# Mutations in an antibody Fv directed at mouse laminin subunit gamma-3

Target, mouse laminin subunit gamma-3 (Lamc3): HIRSDFRHGAGGWQIRSMGVSKRPLQWSQSGLLLGLRGGEELSAPKKFLGDQRLSYGQPVILTLQVPPGGSPPPIQLRLEGAGLALSLRPSSLPSPQDTRQPRRVQLQFLLQETSEEAESPLPTFHFQRLLSNLTALSIWTSGQGPGHSGQVLLCEVQLTSAWPQRELAPPASWVET

Starting Fv, numbered sequentially along each chain: VH: EVQLVESGGGLVQPGGSLRLSCAASGFTVSRYYMNWVRQAPGKGLEWVSIISSGGSTYYASWAKGRFTISRDNSKNTLYLQMNSLRAEDTAVYYCARSYRYWDSGMDVWGQGTLVTVSS VL: AYDMTQSPSTLSASVGDRVTITCQASQSIGSWLAWYQQKPGKAPKLLIHKASSLESGVPSRFKGSGSGTEFTLTISSLQPDDFATYYCQQYYSYSPETYTFGGGTKVEIK

Predicted structure:
């Protein structure tokens, strides 16, 4: 698995706006502040990119901290690779809770073709081709970001890998023995 | 041609059970999110249940515990098992196809099947 | 809870009129909103998804706009085929009341 947990910094994540402007991330010990302006995306560092075909059919997992009485904002996960671009919405919903405490919720984004691409062999091929050379992984919201009281934090991003078995996973020798 | 056809509606007494079927043609149900939506006579639309392409199920709070959504991929058919039926469950039940990821809304609907719960 | 308040409940208009239907969400739903048209005795028909994206085959006189909590459906020049009931629907929710519809707006001949 590939992970950013933000306990020790922004983990190489950057704000991307049409690819032309850079603005510093707001970061705390609890996570990154999801206060994106219009046209901004939160772009992942290189470790999430490249050949990620082992993550096909597996989730990207976002852990958020949501303020009391709030809901997670509408979030999309944008993928770019091999000249293709796709956007994903969460594939699973957290259990609803009415709580007076801040809470953590997980959003899962299944790395699998949507219904729009389900009717043809090409949709599966396009998704696999995209993952063979992933050039961008970004988080964005189409709604109003948390710029008011009760801000939402991004606490963790995990890219899940479908290793067949632990014994079949490359040993520690991946570090060049 | 993409099509959904519901069946299995009818008259049932309170406390009874009924299983609705929704046969799909022109696409594979397991590659889409599939929904049940109902409409009481003269009333608005009410979402009932959804099954994701991965098989996760979700229900309106009033349906949970009484209704079960399922599918049979070999028959390309969606089901709604309805138990402990009440008079307020009287409605036309629609099945509908949707996307939850890129493009959403329920883009294909069946013509509906009427369920009447009456003594 | 993502309650959807739709207004007006009934609207009388003439052919050629510009009509506007509004839908308000109790909390932000971003752009995850759809509009449907339903004629008596028929299933609903999807007009617009993602707040403003027109479905294939839907006439260009239909326009969706809005984001966050306030959304509108506008018909720029009402045609005889447009007399129907219109529903908005949110489809991004983390509550047990997921995928709620508005109460509907009936567009009638004046």
């Amino acid at each position: 698995h590939i992970r950013s947990d933000f306990r020790h910094g922004a983990g190489g994540w950057q704000i991307r706006s049409m690819g032309v402007s850079k603005r510093p991330l707001q970061w705390s010990q609890s996570g990154l502040l999801l206060g994106l302006r219009g046209g901004e995306e939160l772009s992942a560092p290189k470790k999430f990119l490249g050949d990620q075909r082992l993550s096909y059919g597996q989730p990207v997992i976002l852990t958020l901290q949501v303020p009391p009485g709030g809901s997670p904002p509408p979030i999309q996960l944008r993928l770019e690779g091999a000249g293709l671009a796709l956007s994903l919405r969460p594939s699973s919903l957290p259990s609803p809770q009415d709580t007076r405490q801040p809470r953590r919720v997980q959003l899962q984004f299944l790395l699998q073709e949507t219904s729009e691409e389900a009717e043809s062999p090409l949709p599966t091929f396009h998704f696999q081709r995209l993952l063979s050379n992933l050039t961008a992984l970004s988080i964005w919201t189409s709604g109003q970001g948390p710029g008011h009281s009760g801000q939402v934090l991004l606490c963790e991003v995990q890219l899940t890998s479908a290793w067949p078995q632990r014994e079949l996973a490359p040993p520690a020798s991946w570090v060049e023995t | 041609e993409v099509q959904l056809v519901e069946s299995g509606g009818g008259l049932v007494q309170p406390g009874g059970s009924l299983r609705l079927s929704c046969a799909a043609s022109g696409f594979t149900v397991s590659r889409y999110y599939m929904n049940w939506v109902r409409q009481a006579p003269g009333k608005g639309l009410e979402w009932v249940s959804i099954i994701s392409s991965g098989g996760s199920t979700y229900y309106a709070s009033w349906a949970k515990g009484r209704f079960t959504i399922s599918r049979d991929n070999s028959k390309n058919t969606l089901y709604l098992q309805m138990n402990s039926l009440r008079a307020e469950d009287t409605a036309v039940y629609y099945c509908a196809r949707s996307y939850r990821y890129w493009d959403s809304g329920m883009d294909v609907w069946g013509q509906g099947t009427l369920v009447t719960v009456s003594s | 809870a993502y309650d959807m308040t739709q207004s007006p409940s009934t609207l009388s208009a003439s052919v050629g009129d510009r009509v506007t239907i509004t839908c308000q969400a109790s909390q932000s739903i971003g752009s995850w909103l759809a509009w449907y048209q339903q004629k008596p005795g028929k299933a609903p028909k999807l007009l617009i998804h993602k707040a403003s994206s027109l479905e294939s085959g839907v006439p260009s006189r239909f326009k969706g706009s809005g984001s966050g909590t306030e959304f509108t459906l506008t018909i720029s020049s009402l045609q005889p085929d447009d007399f129907a009931t219109y529903y908005c629907q949110q489809y991004y929710s983390y509550s047990p009341e997921t995928y709620t519809f508005g109460g509907g707006t009936k567009v009638e001949i004046k």

Nothing was measured experimentally; all structures and effects on binding were computed predictions.

## Round 1: VH p.Tyr99Gly

VH p.Tyr99Gly removed an aromatic ring from CDR-H3 of the starting Fv, which could not be placed reliably on the target. The resulting binder was predicted to be as poor as its parent. Its position remained uncertain, and the mutation was dropped.

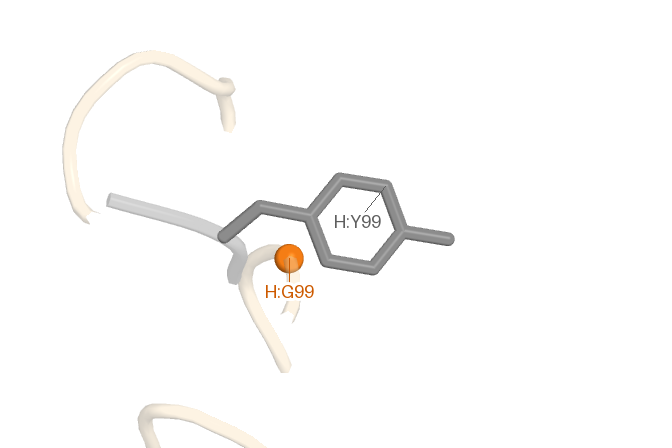
VH p.Tyr99Gly, with the old side chain gray and the new orange; target residues, blue in other close-ups, were too distant to draw. Each close-up shows one of several predicted models, with close polar atoms joined by dashes; the text follows the consensus of the predictions, so the two can differ.

## Round 2: VH p.Ser98Glu, p.Tyr99Gly, p.Tyr101Ser, p.Asp103Tyr and p.Ser104Glu

Five CDR-H3 residues, none with assignable contacts, were replaced together. This variant showed a large gain in predicted affinity and became the parent.

A defined pose emerged around target Arg89, which formed a salt bridge with VH Glu98 and a hydrogen bond with the VH Gly99 backbone. VH Tyr103 lay against target Pro74, Ile75 and Arg89 and hydrogen-bonded to the Ile75 backbone. VH Ser101 grazed the target, while VH Glu104 made no lasting contact. Charge pairing and aromatic packing plausibly anchored the loop, but no single mutation could be credited.

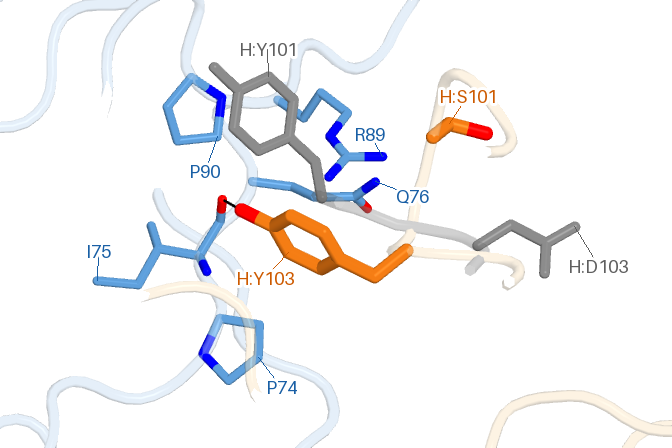
VH p.Tyr101Ser and p.Asp103Tyr with target Pro74, Ile75, Gln76 and Arg89.

## Round 3: VH p.Gly54Thr

Threonine replaced VH Gly54 in CDR-H2, which shared a main-chain hydrogen bond with target Ser91. Modelled recognition was far poorer than in the parent, which was retained. No reliable pose remained, suggesting that the branched side chain crowded this close approach or disfavored a backbone shape accessible to glycine.

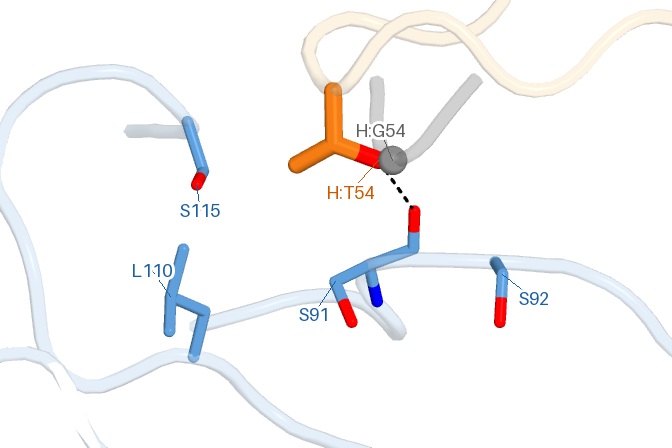
VH p.Gly54Thr with target Ser91 and Ser92.

## Round 4: VL p.Ser28Asp and p.Gly30Ser

Neither of these CDR-L1 residues had steadily engaged the target. Swapping in aspartate and serine left predicted binding about equal, and the parent was kept. VL Ser30 brushed target Ser142 and VL Asp28 found no partner, so both positions were probably peripheral.

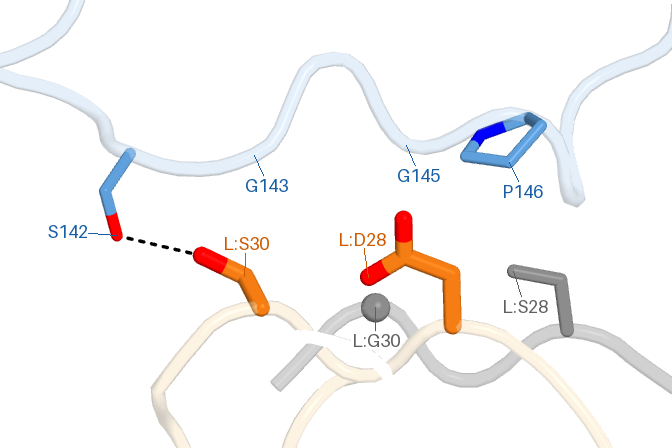
VL p.Ser28Asp and p.Gly30Ser with target Ser142, Gly143, Gly145 and Pro146.

## Round 5: VL p.Pro96Asn

Asparagine replaced VL Pro96, a CDR-L3 residue without persistent target contacts. For predicted binding, the mutation was beneficial, and it was carried forward.

VL Asn96 only skimmed target Gln97 and Thr99. Elsewhere, VL Tyr92 gained packing against target Pro146, and VH Tyr58 lost its hydrogen bond to the target Leu93 backbone. These contacts did not clearly explain the gain; removing proline's constraint may have let the loop settle better.

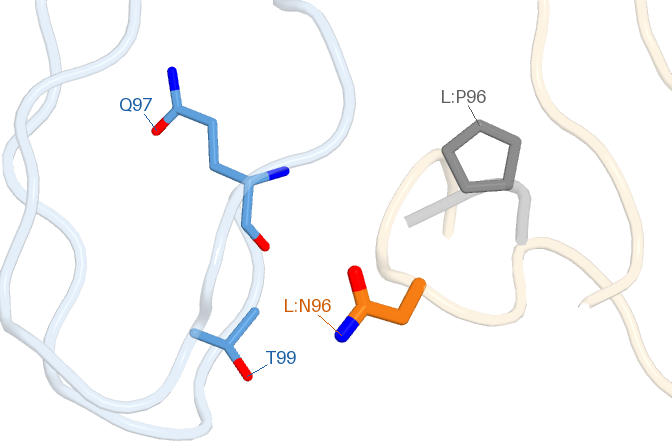
VL p.Pro96Asn with target Gln97 and Thr99.

## Round 6: VH p.Tyr103Phe and VL p.Tyr94Phe

Two tyrosines lost their hydroxyls. VH Tyr103 had contacted target Pro74, Ile75, Gln76 and Arg89 and hydrogen-bonded to the Ile75 backbone; VL Tyr94, in CDR-L3, had rested on target Leu93. The resulting Fv was modelled as probably a looser binder and was not kept.

The pose shifted. VH Phe103 met target Gln76 and Ser142 without the hydrogen bond, VL Phe94 stayed on target Leu93, and VH Arg31 gained contacts with target Thr114, Glu116 and Ala118. The two mutations' effects could not be separated here.

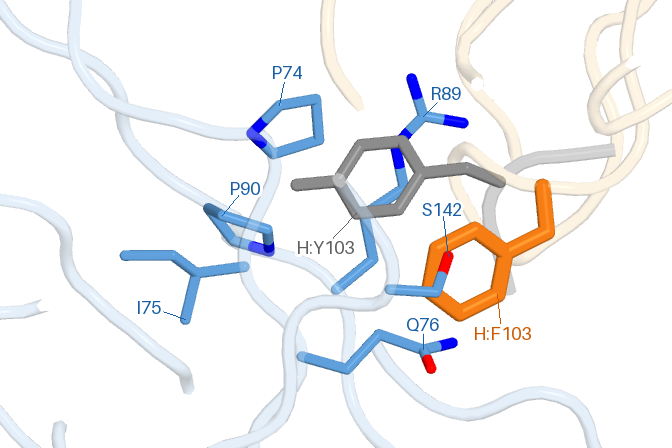
VH p.Tyr103Phe with target Pro74, Ile75, Gln76, Arg89 and Ser142.

## Round 7: VH p.Tyr103Phe

VH Tyr103, the hydrogen-bond partner of target Ile75, was next mutated alone. Computed affinity was essentially unchanged, and the parent stood. VH Phe103 packed against target Gln76, Arg89 and Pro90, suggesting that an aromatic ring sufficed. Any loss in round 6 therefore likely involved VL Phe94 or the combination.

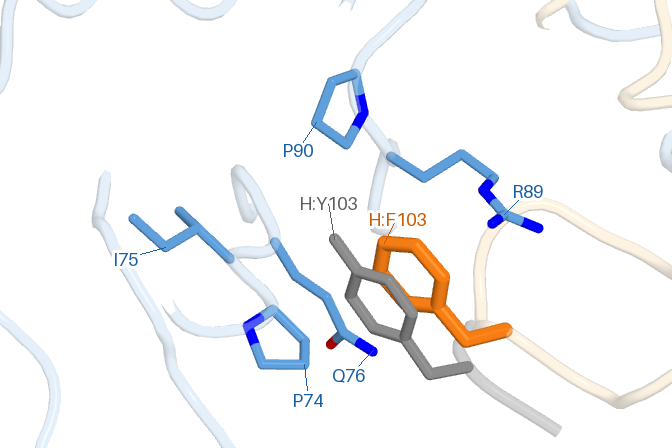
VH p.Tyr103Phe with target Ile75, Gln76, Arg89 and Pro90.

## Round 8: VH p.Ser101Lys and VL p.Asn96Pro

The VH Ser101 backbone had hydrogen-bonded to target Gln76, and VL Asn96 had lightly touched target Gln97 and Thr99. With lysine and proline in their places, predicted recognition was slightly poorer, and neither was adopted.

VH Lys101 lay against target Glu117, while VL Pro96 grazed target Thr99. Undoing round 5 could have accounted for the decline, so the lysine was not necessarily unfavorable.

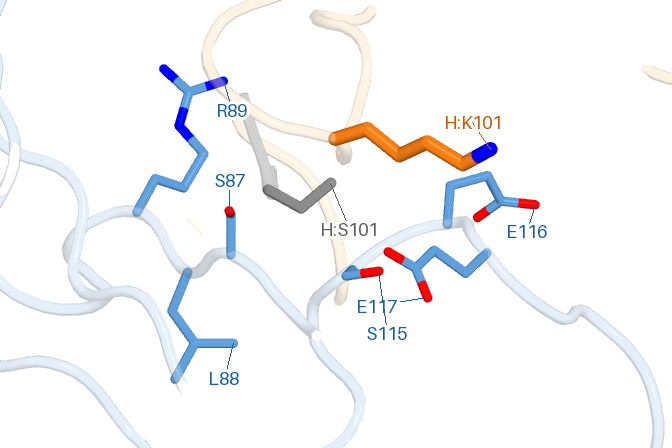
VH p.Ser101Lys with target Ser87, Arg89, Glu116 and Glu117.

## Round 9: VL p.Ser95Glu and p.Glu97Val

In CDR-L3, VL Ser95 had marginal contact with target Ser71 and Thr99, and VL Glu97 had no stable partner. Introducing glutamate and valine gave a weaker predicted binder, which was discarded.

VL Glu95 packed against target Pro72 and formed a salt bridge with target Arg103; VL Val97 brushed target Leu93. Meanwhile, VH Tyr103 lost its hold on target Pro74 and Ile75. The interface may have rearranged unfavorably, although neither mutation could be singled out.

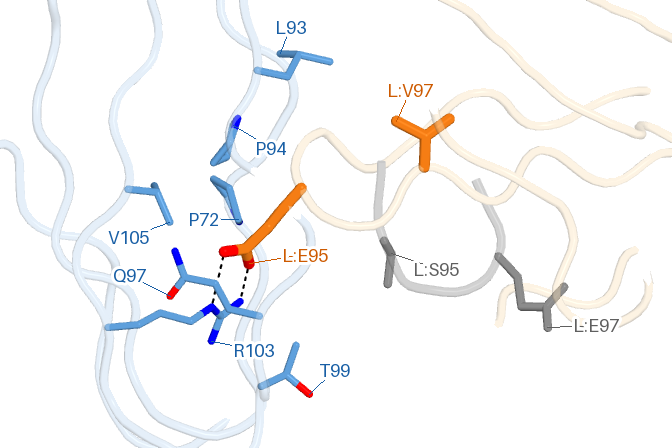
VL p.Ser95Glu and p.Glu97Val with target Pro72, Leu93, Thr99 and Arg103.

## Round 10: VL p.Tyr94Gln

Glutamine replaced VL Tyr94, which had leaned on target Leu93. The mutation benefited predicted binding, and this variant became the parent.

The VL Gln94 backbone hydrogen-bonded to target Ser71 and the Pro72 backbone, and the residue packed against target Pro72 and Pro74. VH Ser56, VH Arg100 and VL Asn96 gained packing with target Ser92, Glu117 and Pro96, respectively. A slimmer, flexible side chain may have let the CDR-L3 main chain approach this proline-rich stretch.

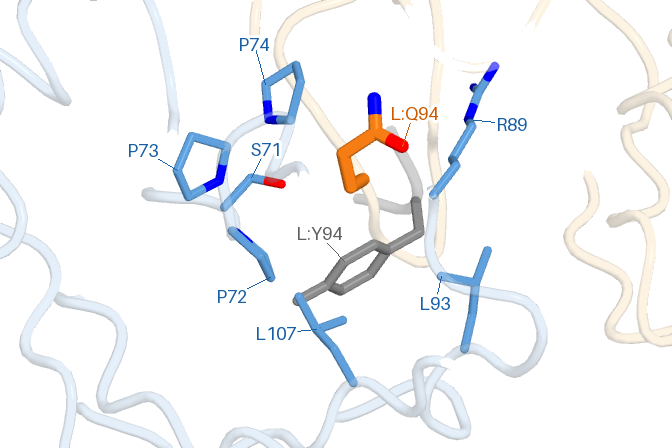
VL p.Tyr94Gln with target Ser71, Pro72, Pro74 and Leu93.

## Round 11: VH p.Arg31Ser, VL p.Gln94Tyr and VL p.Asn96Pro

Serine replaced VH Arg31 in CDR-H1, which had skirted target Glu113, Thr114, Glu116 and Ala118. VL Gln94, against target Ser71, Pro72 and Pro74, and VL Asn96, against target Pro96, both reverted. The resulting Fv was predicted to bind more loosely and was set aside.

VH Ser31 contacted target Thr114, and VL Pro96 still met target Pro96. VL Tyr94 packed against target Pro72, Pro74 and Leu93 but lacked the backbone hydrogen bonds. Reversing two favorable mutations plausibly explained the loss, leaving the effect of VH Ser31 unresolved.

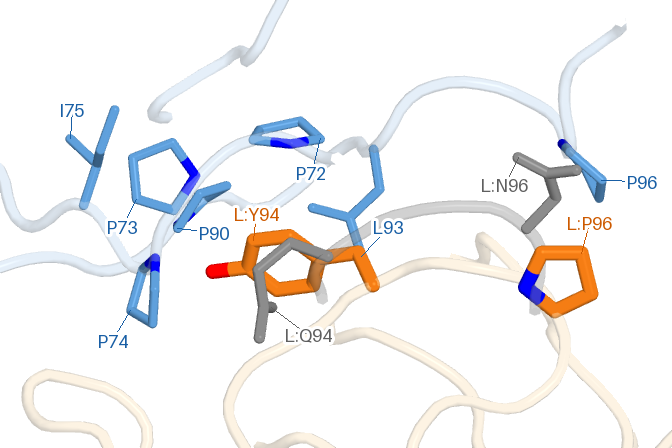
VL p.Gln94Tyr and p.Asn96Pro with target Pro72, Pro74, Leu93 and Pro96.

## Round 12: VH p.Gly105Ala and VL p.Gln94Phe

VH Gly105, in CDR-H3, had no sustained contact, whereas VL Gln94 hydrogen-bonded to target Ser71 and Pro72. The double mutant showed a loss in computed affinity, leaving the parent in place.

VH Ala105 remained unengaged, and VL Phe94 packed only against target Leu93. New salt bridges from VH Arg31 and Arg100 to target Glu117 and Glu116, respectively, apparently did not compensate for the missing backbone bonds, though the alanine may also have contributed.

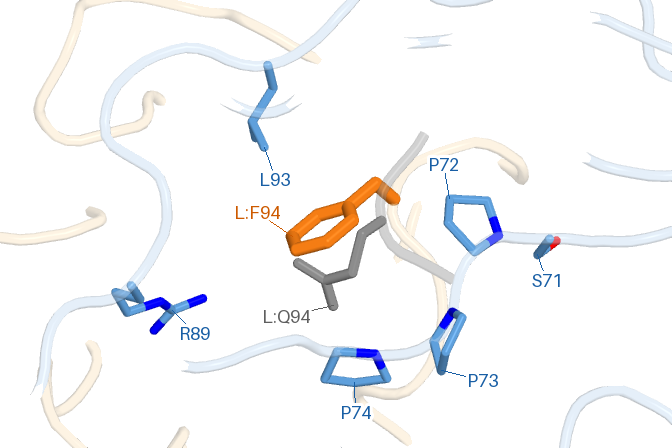
VL p.Gln94Phe with target Ser71, Pro72, Pro74 and Leu93.

## Round 13: VL p.Ser95Glu

VL Ser95, now hydrogen-bonded to target Ser71, was changed to glutamate alone. Modelled recognition was poorer than in the parent, so serine stayed.

VL Glu95 again met target Pro72 and paired with target Arg103, but the Ser71 bond disappeared and VH Tyr103 again left target Ile75. Because round 7 had tolerated losing Ile75, the cost more likely reflected the lost serine bond or a wider rearrangement in this background.

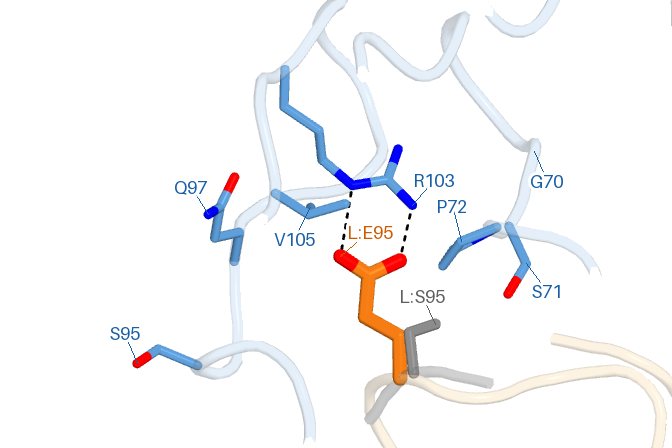
VL p.Ser95Glu with target Ser71, Pro72 and Arg103.

## Round 14: VH p.Gly54Tyr

VH Gly54 still shared its main-chain hydrogen bond with target Ser91. Swapping in tyrosine left a far weaker predicted binder, which was rejected. As with threonine, the Fv could no longer be positioned with confidence, consistent with a need for glycine's small size or flexibility.

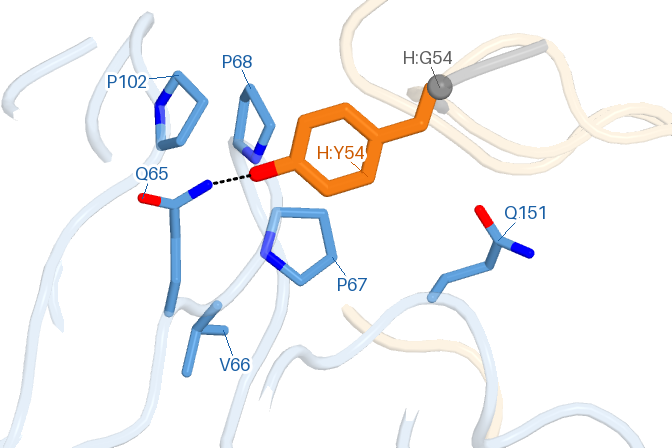
VH p.Gly54Tyr, with the parent overlaid on the new pose, near target Gln65, Val66, Pro67 and Pro68.

## Round 15: VL p.Gln94Phe, p.Ser95Glu and p.Thr100Ala

Three CDR-L3 residues changed: VL Gln94 had engaged target Ser71, Pro72 and Pro74, VL Ser95 had bonded to target Ser71, and VL Thr100 had no regular partner. For predicted binding, the combination was largely inconsequential, and the parent was retained.

VL Phe94 nestled among target Pro72, Leu93, Pro94 and Leu107, VL Glu95 formed its salt bridge with target Arg103, and VL Ala100 stayed unengaged. Broader hydrophobic packing may have offset the lost hydrogen bonds, suggesting that the effects of VL Phe94 and Glu95 depended on their neighbors.

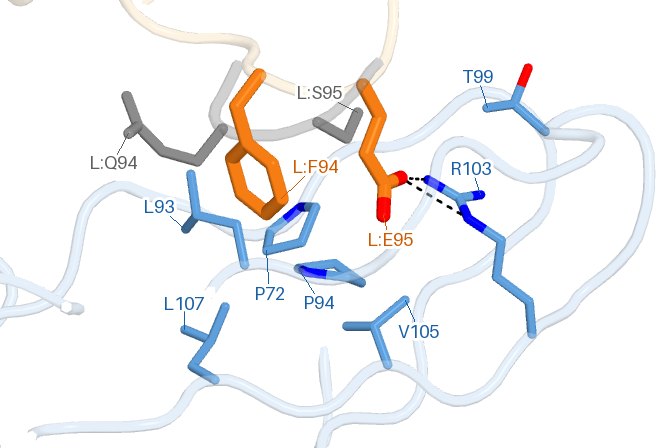
VL p.Gln94Phe and p.Ser95Glu with target Pro72, Leu93, Pro94, Arg103 and Leu107.

## Final design and predicted preferences

The best design came from round 10 and combined the five CDR-H3 mutations with VL p.Pro96Asn and p.Tyr94Gln. It was predicted to bind far better than the start, with moderate confidence in its interface.

Final Fv: VH: EVQLVESGGGLVQPGGSLRLSCAASGFTVSRYYMNWVRQAPGKGLEWVSIISSGGSTYYASWAKGRFTISRDNSKNTLYLQMNSLRAEDTAVYYCAREGRSWYEGMDVWGQGTLVTVSS VL: AYDMTQSPSTLSASVGDRVTITCQASQSIGSWLAWYQQKPGKAPKLLIHKASSLESGVPSRFKGSGSGTEFTLTISSLQPDDFATYYCQQYYSQSNETYTFGGGTKVEIK

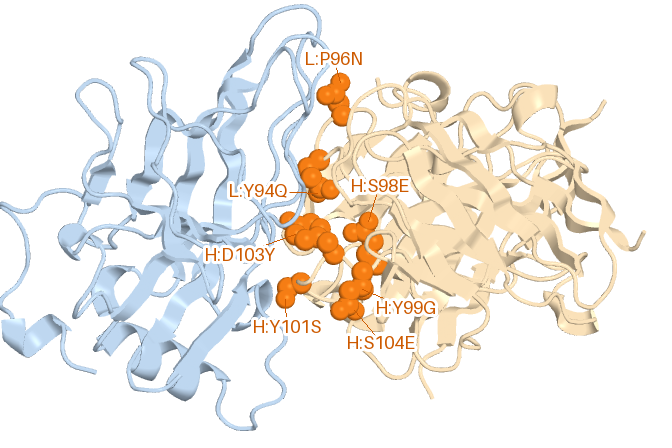
The final complex, with the target pale blue, the binder pale orange and side chains differing from the start as orange spheres.

The predictions favored surrounding target Arg89 with an acidic residue at VH 98 and aromatic rings at VH 33, VH 103 and VL 99. Either tyrosine or phenylalanine served at VH 103, beside VH Trp102 on target Gln76 and Ser87. Along target Ser91 to Pro96, the interface relied on compact VH Ser52, Gly54 and Ser56 and the ring of VH Tyr58. Target Ser71 to Pro74 was held by VL Tyr92 and polar VL Ser93, Gln94 and Ser95, with asparagine preferred over proline at VL 96. Several of these positions were never varied, so their roles rested on modelled contacts alone.

The predictions argued most strongly against replacing VH Gly54. They also disfavored aromatic residues at VL 94 and glutamate at VL 95, except in one combination that merely matched the parent. An added salt bridge was not, by itself, a sign of better predicted binding.